# A nanobody against a HicB-like antitoxin

The target is a bacterial HicB-like antitoxin, possibly a single domain of it: MRTIVIVIERAGKNYSAYAPELPGCIATGSTAAEAEANMRKAVELHLEGMAEDGILTDKTSEVMIRRINVAAR

The starting binder is a 120-residue nanobody: QVQLQESGGGLVQAGGSLRLSCAASGSISSESEMGWYRQAPGKQRELVAAINDRGRTRYANSVKGRFTISRDNAANTVYLQMNSLKPEDTAVYYCNVFLRDSSGIFQDYWGQGTQVTVSS

Predicted complex (target, then binder):
């Protein structure tokens, strides 16, 4: 079991999901829930491929999520 | 673009067997999952079975022990062997492929569906 950060964002009429930790692992859905479900499938496929190819590590995520306040006009 | 061609559906008596086939045209990349979903009238489409490019399988609980999914990667074809069929297995069965499109985005591709009817 691994924890992977995903980002779900509205993309026109649909939703898009991606993972900062897994470049190129991208999925979509007509709802945010569908995009999340598809992203789960995509991440599992991607990680299994990495493990089989011998490039999957056991290192924890290097991605940090922060909200910051900035001055804006 | 992936085009999917299903075959093997039909009418069968309870306890009987059917074998569904689905051939995919076009290139199937690694990191892909092929499978079967079904939809009975008035119900939502549900997963029946799926198999990834490495051979790892997933089954709905209602079909475990009765259905077997297999995949021929060289032929880009997925099969569903359905044994011990029950009337509740009656549905339209849809072939599904989940893989990256030409833009690298994971997408579902669906067949037109094939009717499976199990009479009591």
């Amino acid at each position: 079991m691994r924890t992977i950060v995903i980002v779900i964002e509205r993309a026109g009429k649909n939703y898009s999901a991606y993972a900062p930790e897994l470049p190129g692992c991208i999925a979509t859905g007509s709802t945010a829930a569908e995009a999340e479900a598809n992203m789960r499938k995509a991440v599992e496929l991607h990680l299994e491929g990495m493990a089989e190819d011998g490039i999957l590590t056991d290192k924890t995520s290097e991605v940090m999520i922060r909200r910051i306040n900035v001055a804006a006009r | 673009q992936v085009q999917l061609q299903e075959s093997g559906g039909g009418l069968v008596q309870a306890g009987g067997s059917l074998r569904l086939s689905c051939a995919a045209s076009g290139s199937i990349s690694s990191e892909s999952e092929m499978g079967w979903y079904r939809q009975a009238p008035g119900k939502q489409r549900e997963l029946v079975a799926a198999i990834n490019d490495r051979g790892r399988t997933r089954y709905a609980n209602s079909v475990k022990g009765r259905f077997t999914i297999s995949r021929d990667n060289a032929a880009n074809t997925v099969y569903l062997q359905m044994n011990s069929l029950k009337p509740e297995d009656t549905a339209v069965y849809y072939c599904n492929v989940f893989l990256r499109d030409s833009s690298g985005i994971f997408q579902d591709y669906w067949g037109q569906g094939t009717q499976v009817t199990v009479s009591s």

Residues are numbered sequentially along each chain, with no antibody numbering scheme. All structures and outcomes here are computed predictions, and none comes from an experiment.

On the target, the site spans a loop (Gly24, Cys25), a strand (Ile26 to Thr28) and a helical surface from Glu34 to Asp53. The binder's CDR3 pairs with the strand and lies against the target's Asn38, Lys41 and Ala42. CDR1 meets the target's Leu45 and His46, while CDR2 faces its acidic Glu48 and Glu52.

Each trial makes replacements in the parent, the best design so far.

## CDR3 and its neighbouring loops

With E31I, F98L and F106Y in place, the target is predicted to be engaged less well than by the parent. In the parent, Glu31 hydrogen-bonds to the target's His46, Phe98 covers the helix, and Phe106 pairs its backbone with the target's Ile26. Isoleucine cannot make that His46 bond, but the variant has no reliable pose to show what matters.

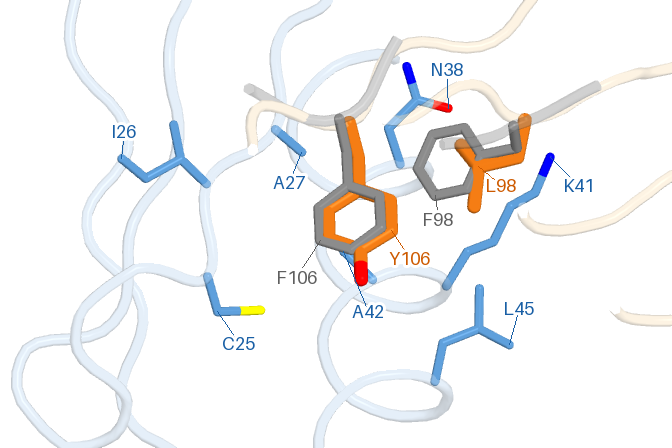
F106Y and F98L near the target's Ile26, Lys41 and Ala42, with old side chains gray, new ones orange and target residues blue. Throughout, dashed lines are the polar contacts of just the one model drawn; the discussion ignores those that don't recur across predictions.

The binder carrying N52T, F98L and F106W is expected to underperform the parent. Threonine shortens the side chain that hydrogen-bonds to the target's Glu48, and tryptophan enlarges the ring against its Ala27 and Ala42. The placement is uncertain, so neither can be blamed.

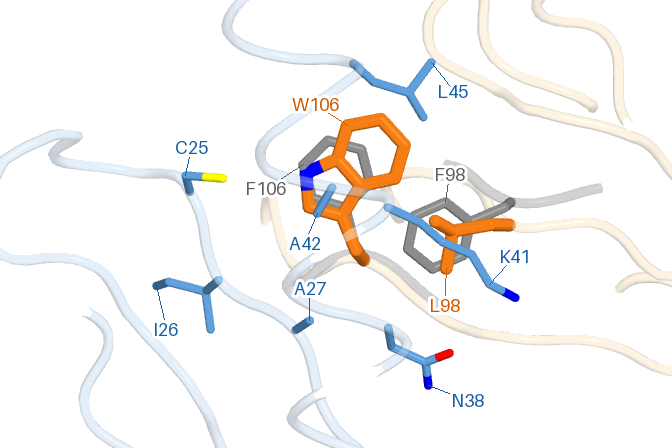
F106W and F98L beside the target's Ala27, Lys41 and Ala42.

Swapping in E33Q, R54H and R100Y leaves a weaker predicted binder. The parent's Arg54 forms a salt bridge with the target's Glu52, and its Arg100 hydrogen-bonds to the target's Gly24 backbone and His46. Losing both long hydrogen-bond donors may be costly, though no dependable pose emerges.

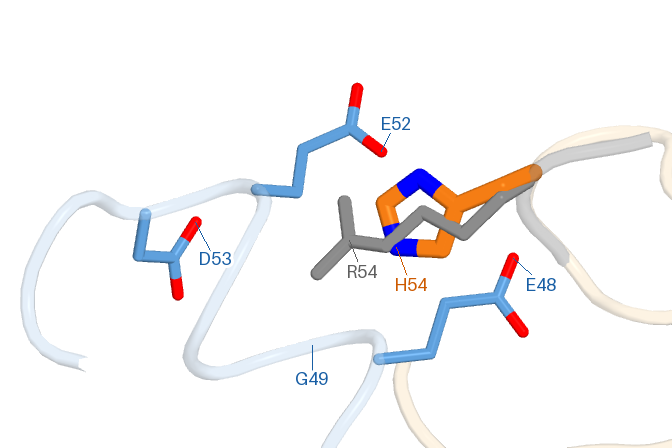
R54H laid onto the parent's pose, near the target's Glu48, Glu52 and Asp53.

Against the target, I105M alone makes for a worse modelled binder. The parent's Ile105 rests on the target's Ile26 and Ala27. The variant's pose is unresolved, but branched isoleucine may suit this strand better than flexible methionine.

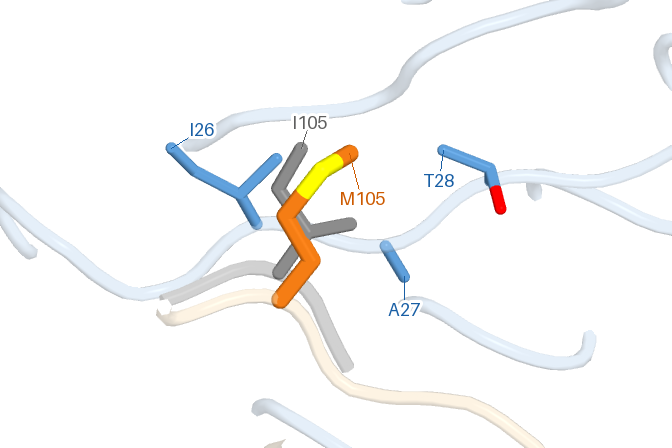
I105M beside the target's Ile26, Ala27 and Thr28.

## CDR1 and the face around Leu45

With E33L, predicted binding improves on the parent's. Glu33 lies against the target's Leu45, whereas Leu33 only grazes it. The binder's Arg58 gains a salt bridge to the target's Glu44, while Arg54, Phe98 and Arg100 lose contacts with the target's Glu48, Leu45 and His46, respectively. Removing an acid near an acidic helix may help, but the contacts offer no clear explanation. This design becomes the parent.

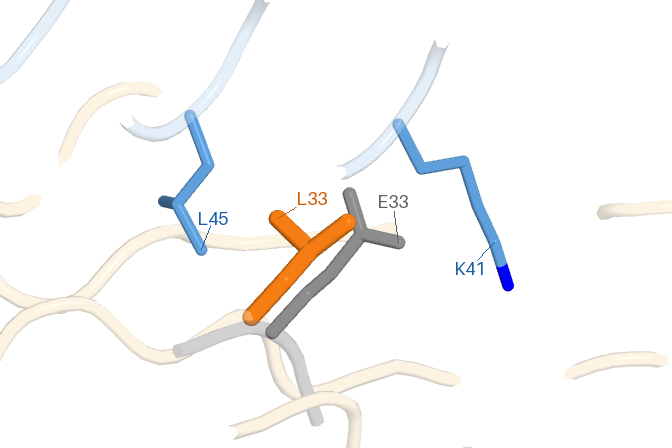
E33L near the target's Lys41 and Leu45.

A binder with L33G, F98I and F106L falls far below the parent in predicted binding, with no settled pose. The parent's two phenylalanines flank the target's Ala42. Shrinking both while deleting the side chain at 33 plausibly leaves too little nonpolar surface.

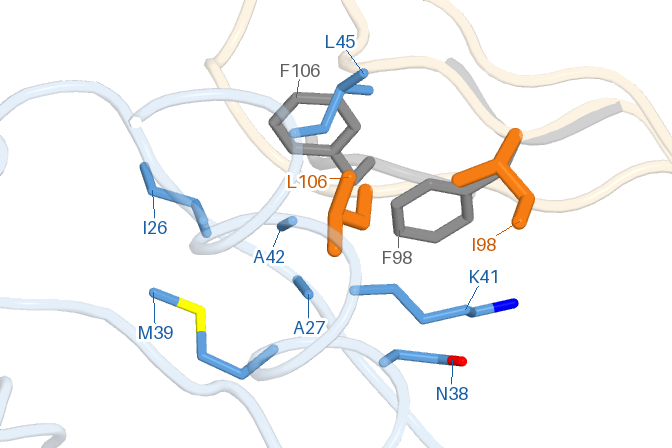
F106L and F98I laid onto the parent's pose, around the target's Ala27, Lys41 and Ala42.

Introducing E31S, L33D and R54H is expected to weaken binding greatly. The parent's Glu31 reaches the target's His46, and its Arg54 now pairs with the target's Asp53. Both side chains get shorter and an acid returns to 33, though the pose is too uncertain to separate these effects.

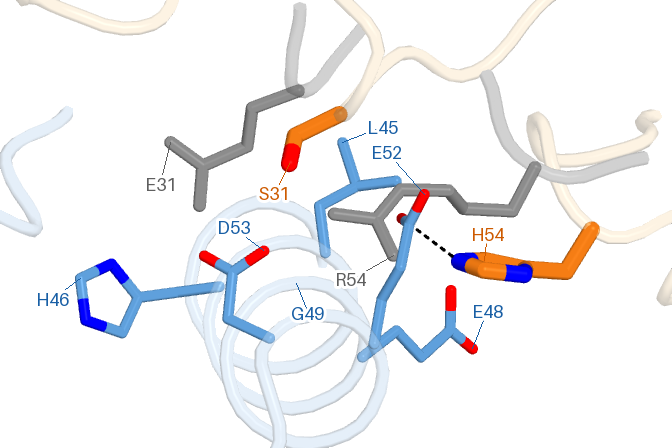
R54H and E31S with the target's His46, Glu52 and Asp53.

## The helix from Asn38 to Glu52

Together, R56N, F98L and D108G make for a better predicted binder. Arg56 only skims the target's Glu48, whereas Asn56 hydrogen-bonds to its Glu52. Leu98 keeps the packing on the target's Asn38, Lys41 and Ala42. Gly108 gives up a salt bridge to that lysine, which now hydrogen-bonds to the binder's Asn96.

The binder's Arg58 also gains a salt bridge to the target's Glu48 and its Asn52 settles on the target's Leu45, while its Glu31 loses the His46 bond. No one replacement can take the credit, and all three carry forward.

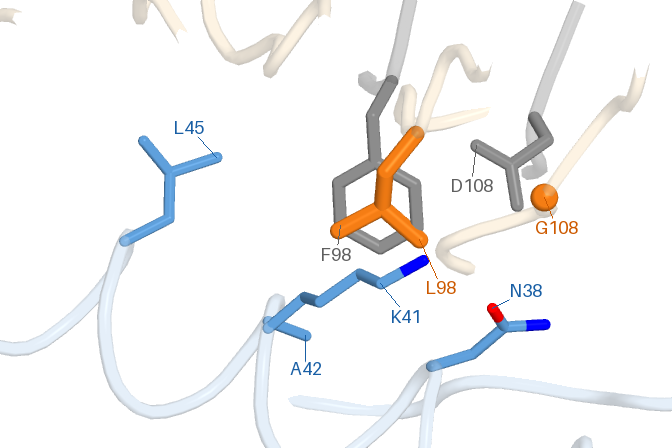
F98L and D108G near the target's Asn38, Lys41 and Ala42.

With E31G, S32T and L98I, the modelled binding is far poorer than the parent's. Ile98 keeps the target's Lys41 but loses its Asn38 and Ala42, perhaps because isoleucine branches closer to the backbone. Gly31 and Thr32 hardly reach the target's Leu45. The binder's Asn52 also leaves that leucine, and its Arg100 loses the bond to the target's Gly24.

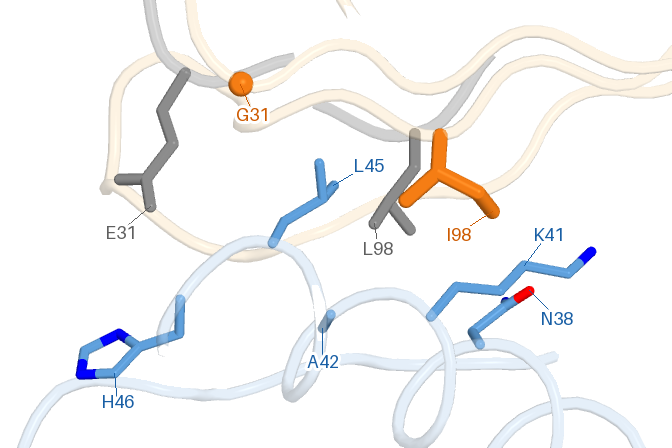
L98I and E31G with the target's Asn38, Lys41, Ala42 and Leu45.

The variant carrying N52L, N56S and L98Y is predicted to trail the parent badly, and cannot be placed with confidence. It removes the asparagines that hydrogen-bond to the target's Glu48 and Glu52, and brings a large polar ring up to its Ala42. Either change could hurt.

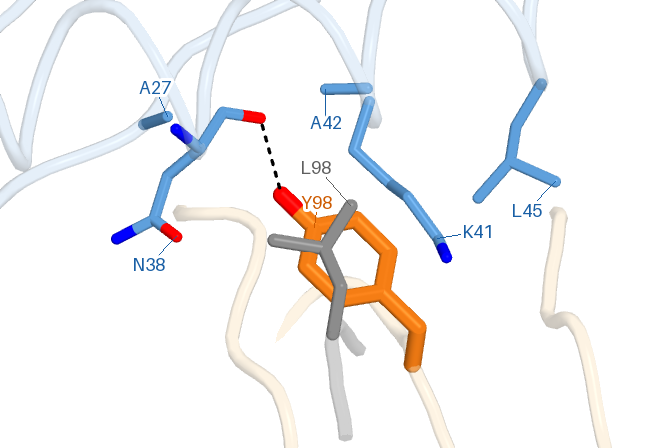
L98Y against the target's Asn38, Lys41 and Ala42.

Swapping in N56S, F106H and G108R leaves a much weaker binder in the prediction. Histidine is more polar than the phenylalanine covering the target's Ile26, Ala27, Ala42 and Leu45, and arginine adds positive charge near its Lys41. Without a trustworthy pose, these remain possible causes.

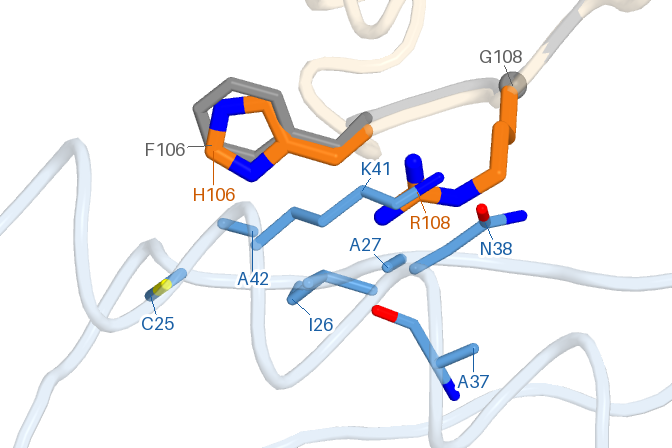
F106H and G108R laid onto the parent's pose, near the target's Ile26, Asn38 and Lys41.

R58K, L98V and G104F make for a far worse computed binder, also without a clear pose. The parent's Arg58 bridges the target's Glu44 and Glu48, and lysine keeps that charge. Valine may be too short for the helix, or phenylalanine too bulky where Gly104 brushes the target's Gly24.

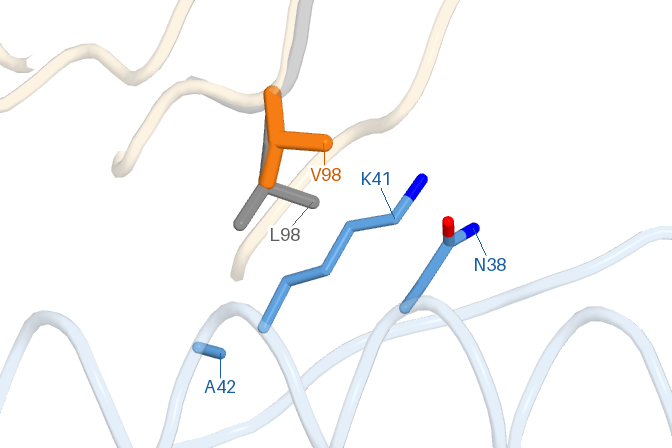
L98V laid onto the parent's pose, facing the target's Asn38, Lys41 and Ala42.

## The strand and the acidic patch

With N52S, R58K and F106Y, the target is predicted to be engaged better than by the parent. Tyr106 keeps the backbone pairing with the target's Ile26 and Thr28, trades packing on its Leu45 for Cys25, and hydrogen-bonds to its His46. A ring tipped with a hydroxyl seems suited to this nonpolar patch with a polar edge.

Ser52 keeps the bond to the target's Glu48 but leaves its Leu45, as does the binder's Glu31. Lys58 bridges only the target's Glu44, while the binder's Asn56 picks up Glu48. All three replacements enter the new parent. F106Y and R58K each appeared in losing combinations earlier, so context appears to matter.

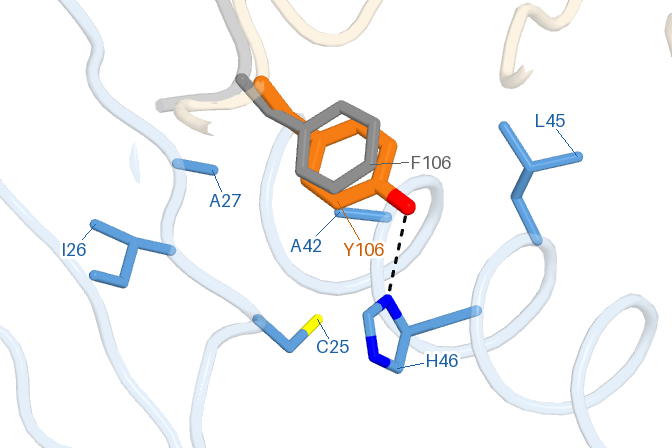
F106Y among the target's Cys25, Ile26, Ala42 and His46.

The binder carrying S32A, K58R and Y106N is expected to bind far less well than the parent. Ser32 makes little contact, and arginine at 58 has served in earlier parents. That suggests the loss of the ring along the target's strand as a cause, although the pose is undetermined.

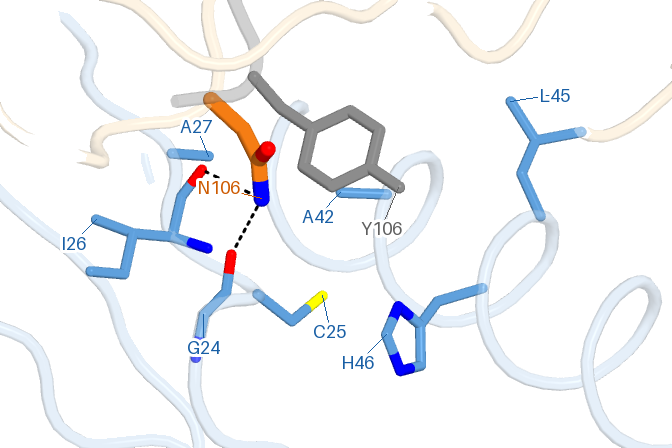
Y106N near the target's Cys25, Ile26, Ala27 and His46.

Swapping in N56R, L98F and Y106F, all starting residues, sharply weakens predicted binding. Arg56 forms a salt bridge with the target's Glu48 but loses its Glu52. Both phenylalanines reach the target's Leu45, yet Phe106 drops the bonds to its His46 and Thr28. Bonds from the binder's Arg54, Lys58 and Asn96 to the target's Gly49, Glu44 and Lys41 vanish too. The extra nonpolar packing apparently cannot replace this polar network.

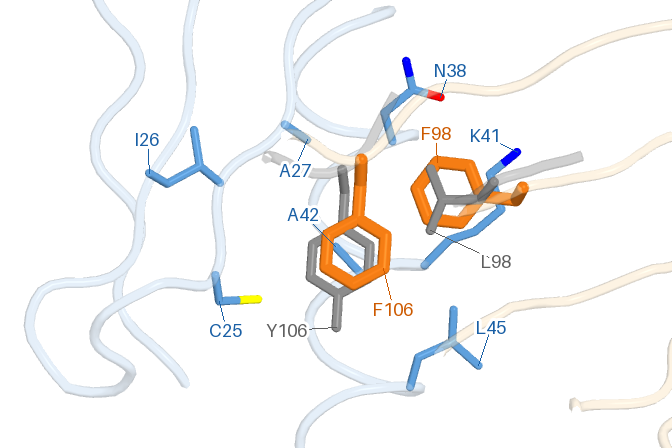
Y106F and L98F with the target's Ile26, Lys41, Ala42 and Leu45.

S52D alone makes for a worse predicted binder. Ser52 hydrogen-bonds to the target's Glu48, whereas Asp52 touches its Leu45 and puts negative charge close to its Glu48 and Glu52. Repulsion is the likely cause. The binder's Arg54 and Leu33 also lose contact with the target's Gly49 and Lys41, respectively.

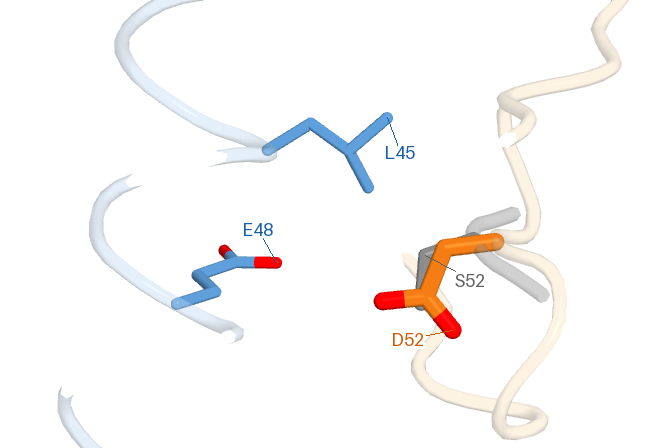
S52D beside the target's Leu45 and Glu48.

With R54T, Y106W and Q107Y, the target is engaged far less well in the model, and no firm pose appears. Threonine cannot reproduce Arg54's salt bridges to the target's Glu52 and Asp53. The two larger rings may also crowd the strand, where the parent's Gln107 hydrogen-bonds to the target's Thr28.

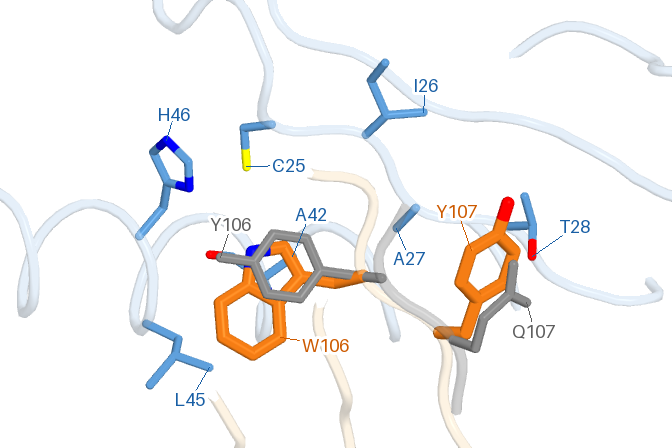
Y106W and Q107Y laid onto the parent's pose, along the target's Ile26, Ala27 and Thr28.

A binder with E31F, I105L and Y106F is predicted to underperform the parent by a wide margin. Phe31 finds no lasting contact, and Leu105 keeps the target's Ile26 but loses its Ala27. Phe106 preserves the strand pairing without reaching the target's Cys25 or His46. The binder's Ser52, Arg54 and Arg100 lose contacts as well, suggesting that the whole interface loosens.

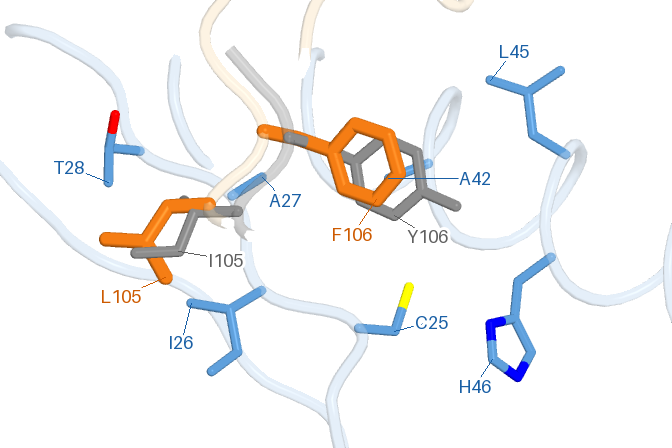
Y106F and I105L with the target's Cys25, Ile26, Ala27 and His46.

Introducing E31D, S32R and Y106L leaves a much weaker predicted binder. The parent's Glu31 and Ser32 only brush the target's Leu45, while leucine at 106 lacks both the ring and the hydroxyl of tyrosine. That loss is a plausible cause, but there is no convincing pose to check it against.

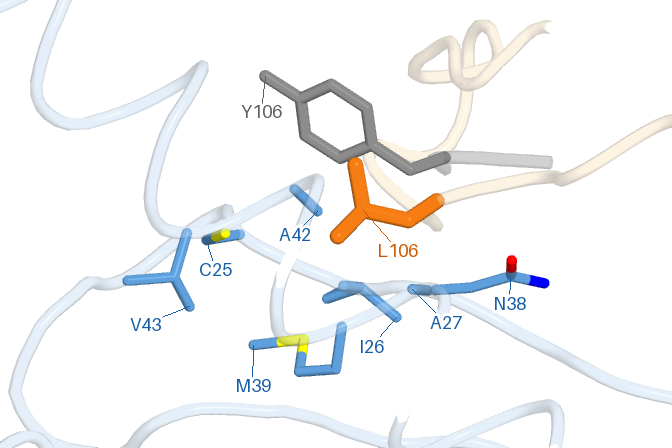
Y106L laid onto the parent's pose, near the target's Cys25, Ile26, Ala27 and Ala42.

## The whole interface

The best design carries E33L, N52S, R56N, R58K, F98L, F106Y and D108G: QVQLQESGGGLVQAGGSLRLSCAASGSISSESLMGWYRQAPGKQRELVAAISDRGNTKYANSVKGRFTISRDNAANTVYLQMNSLKPEDTAVYYCNVLLRDSSGIYQGYWGQGTQVTVSS

It is predicted to bind far better than the starting nanobody, with moderate confidence in the modelled interface.

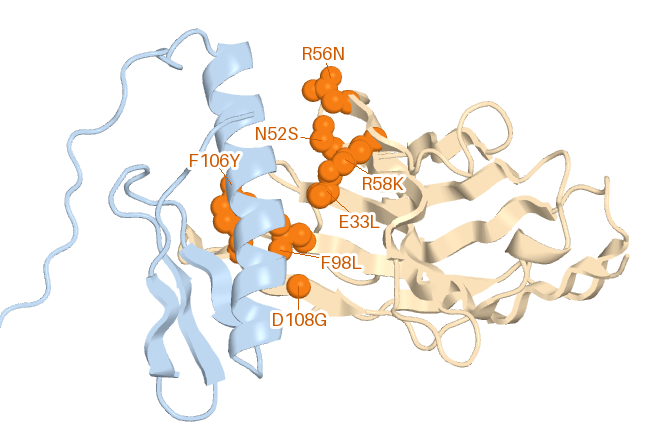
The final complex, with the target pale blue, the binder pale orange and side chains that differ from the start as orange spheres.

Along the target's strand and loop, the predictions favor isoleucine at binder position 105 and tyrosine at 106, which combines backbone pairing, ring packing and a bond to the target's His46. The binder's Arg100 and Gln107 flank them with hydrogen bonds to the target's Gly24 and Thr28.

On the helix, the predictions favor leucines at binder positions 33 and 98 around the target's Lys41, with the binder's Tyr37 and Asn96 hydrogen-bonding to it. The target's acidic Glu44, Glu48, Glu52 and Asp53 suit a mixture in CDR2: small neutral donors at 52 and 56, and positive charges at 54 and 58.

The clearest things to avoid are aspartate at binder position 52 and methionine at 105, each predicted to hurt on its own. Isoleucine or valine at 98, anything but tyrosine or phenylalanine at 106, and loss of Arg54 also fare poorly in the predictions, though these were only tried alongside other replacements.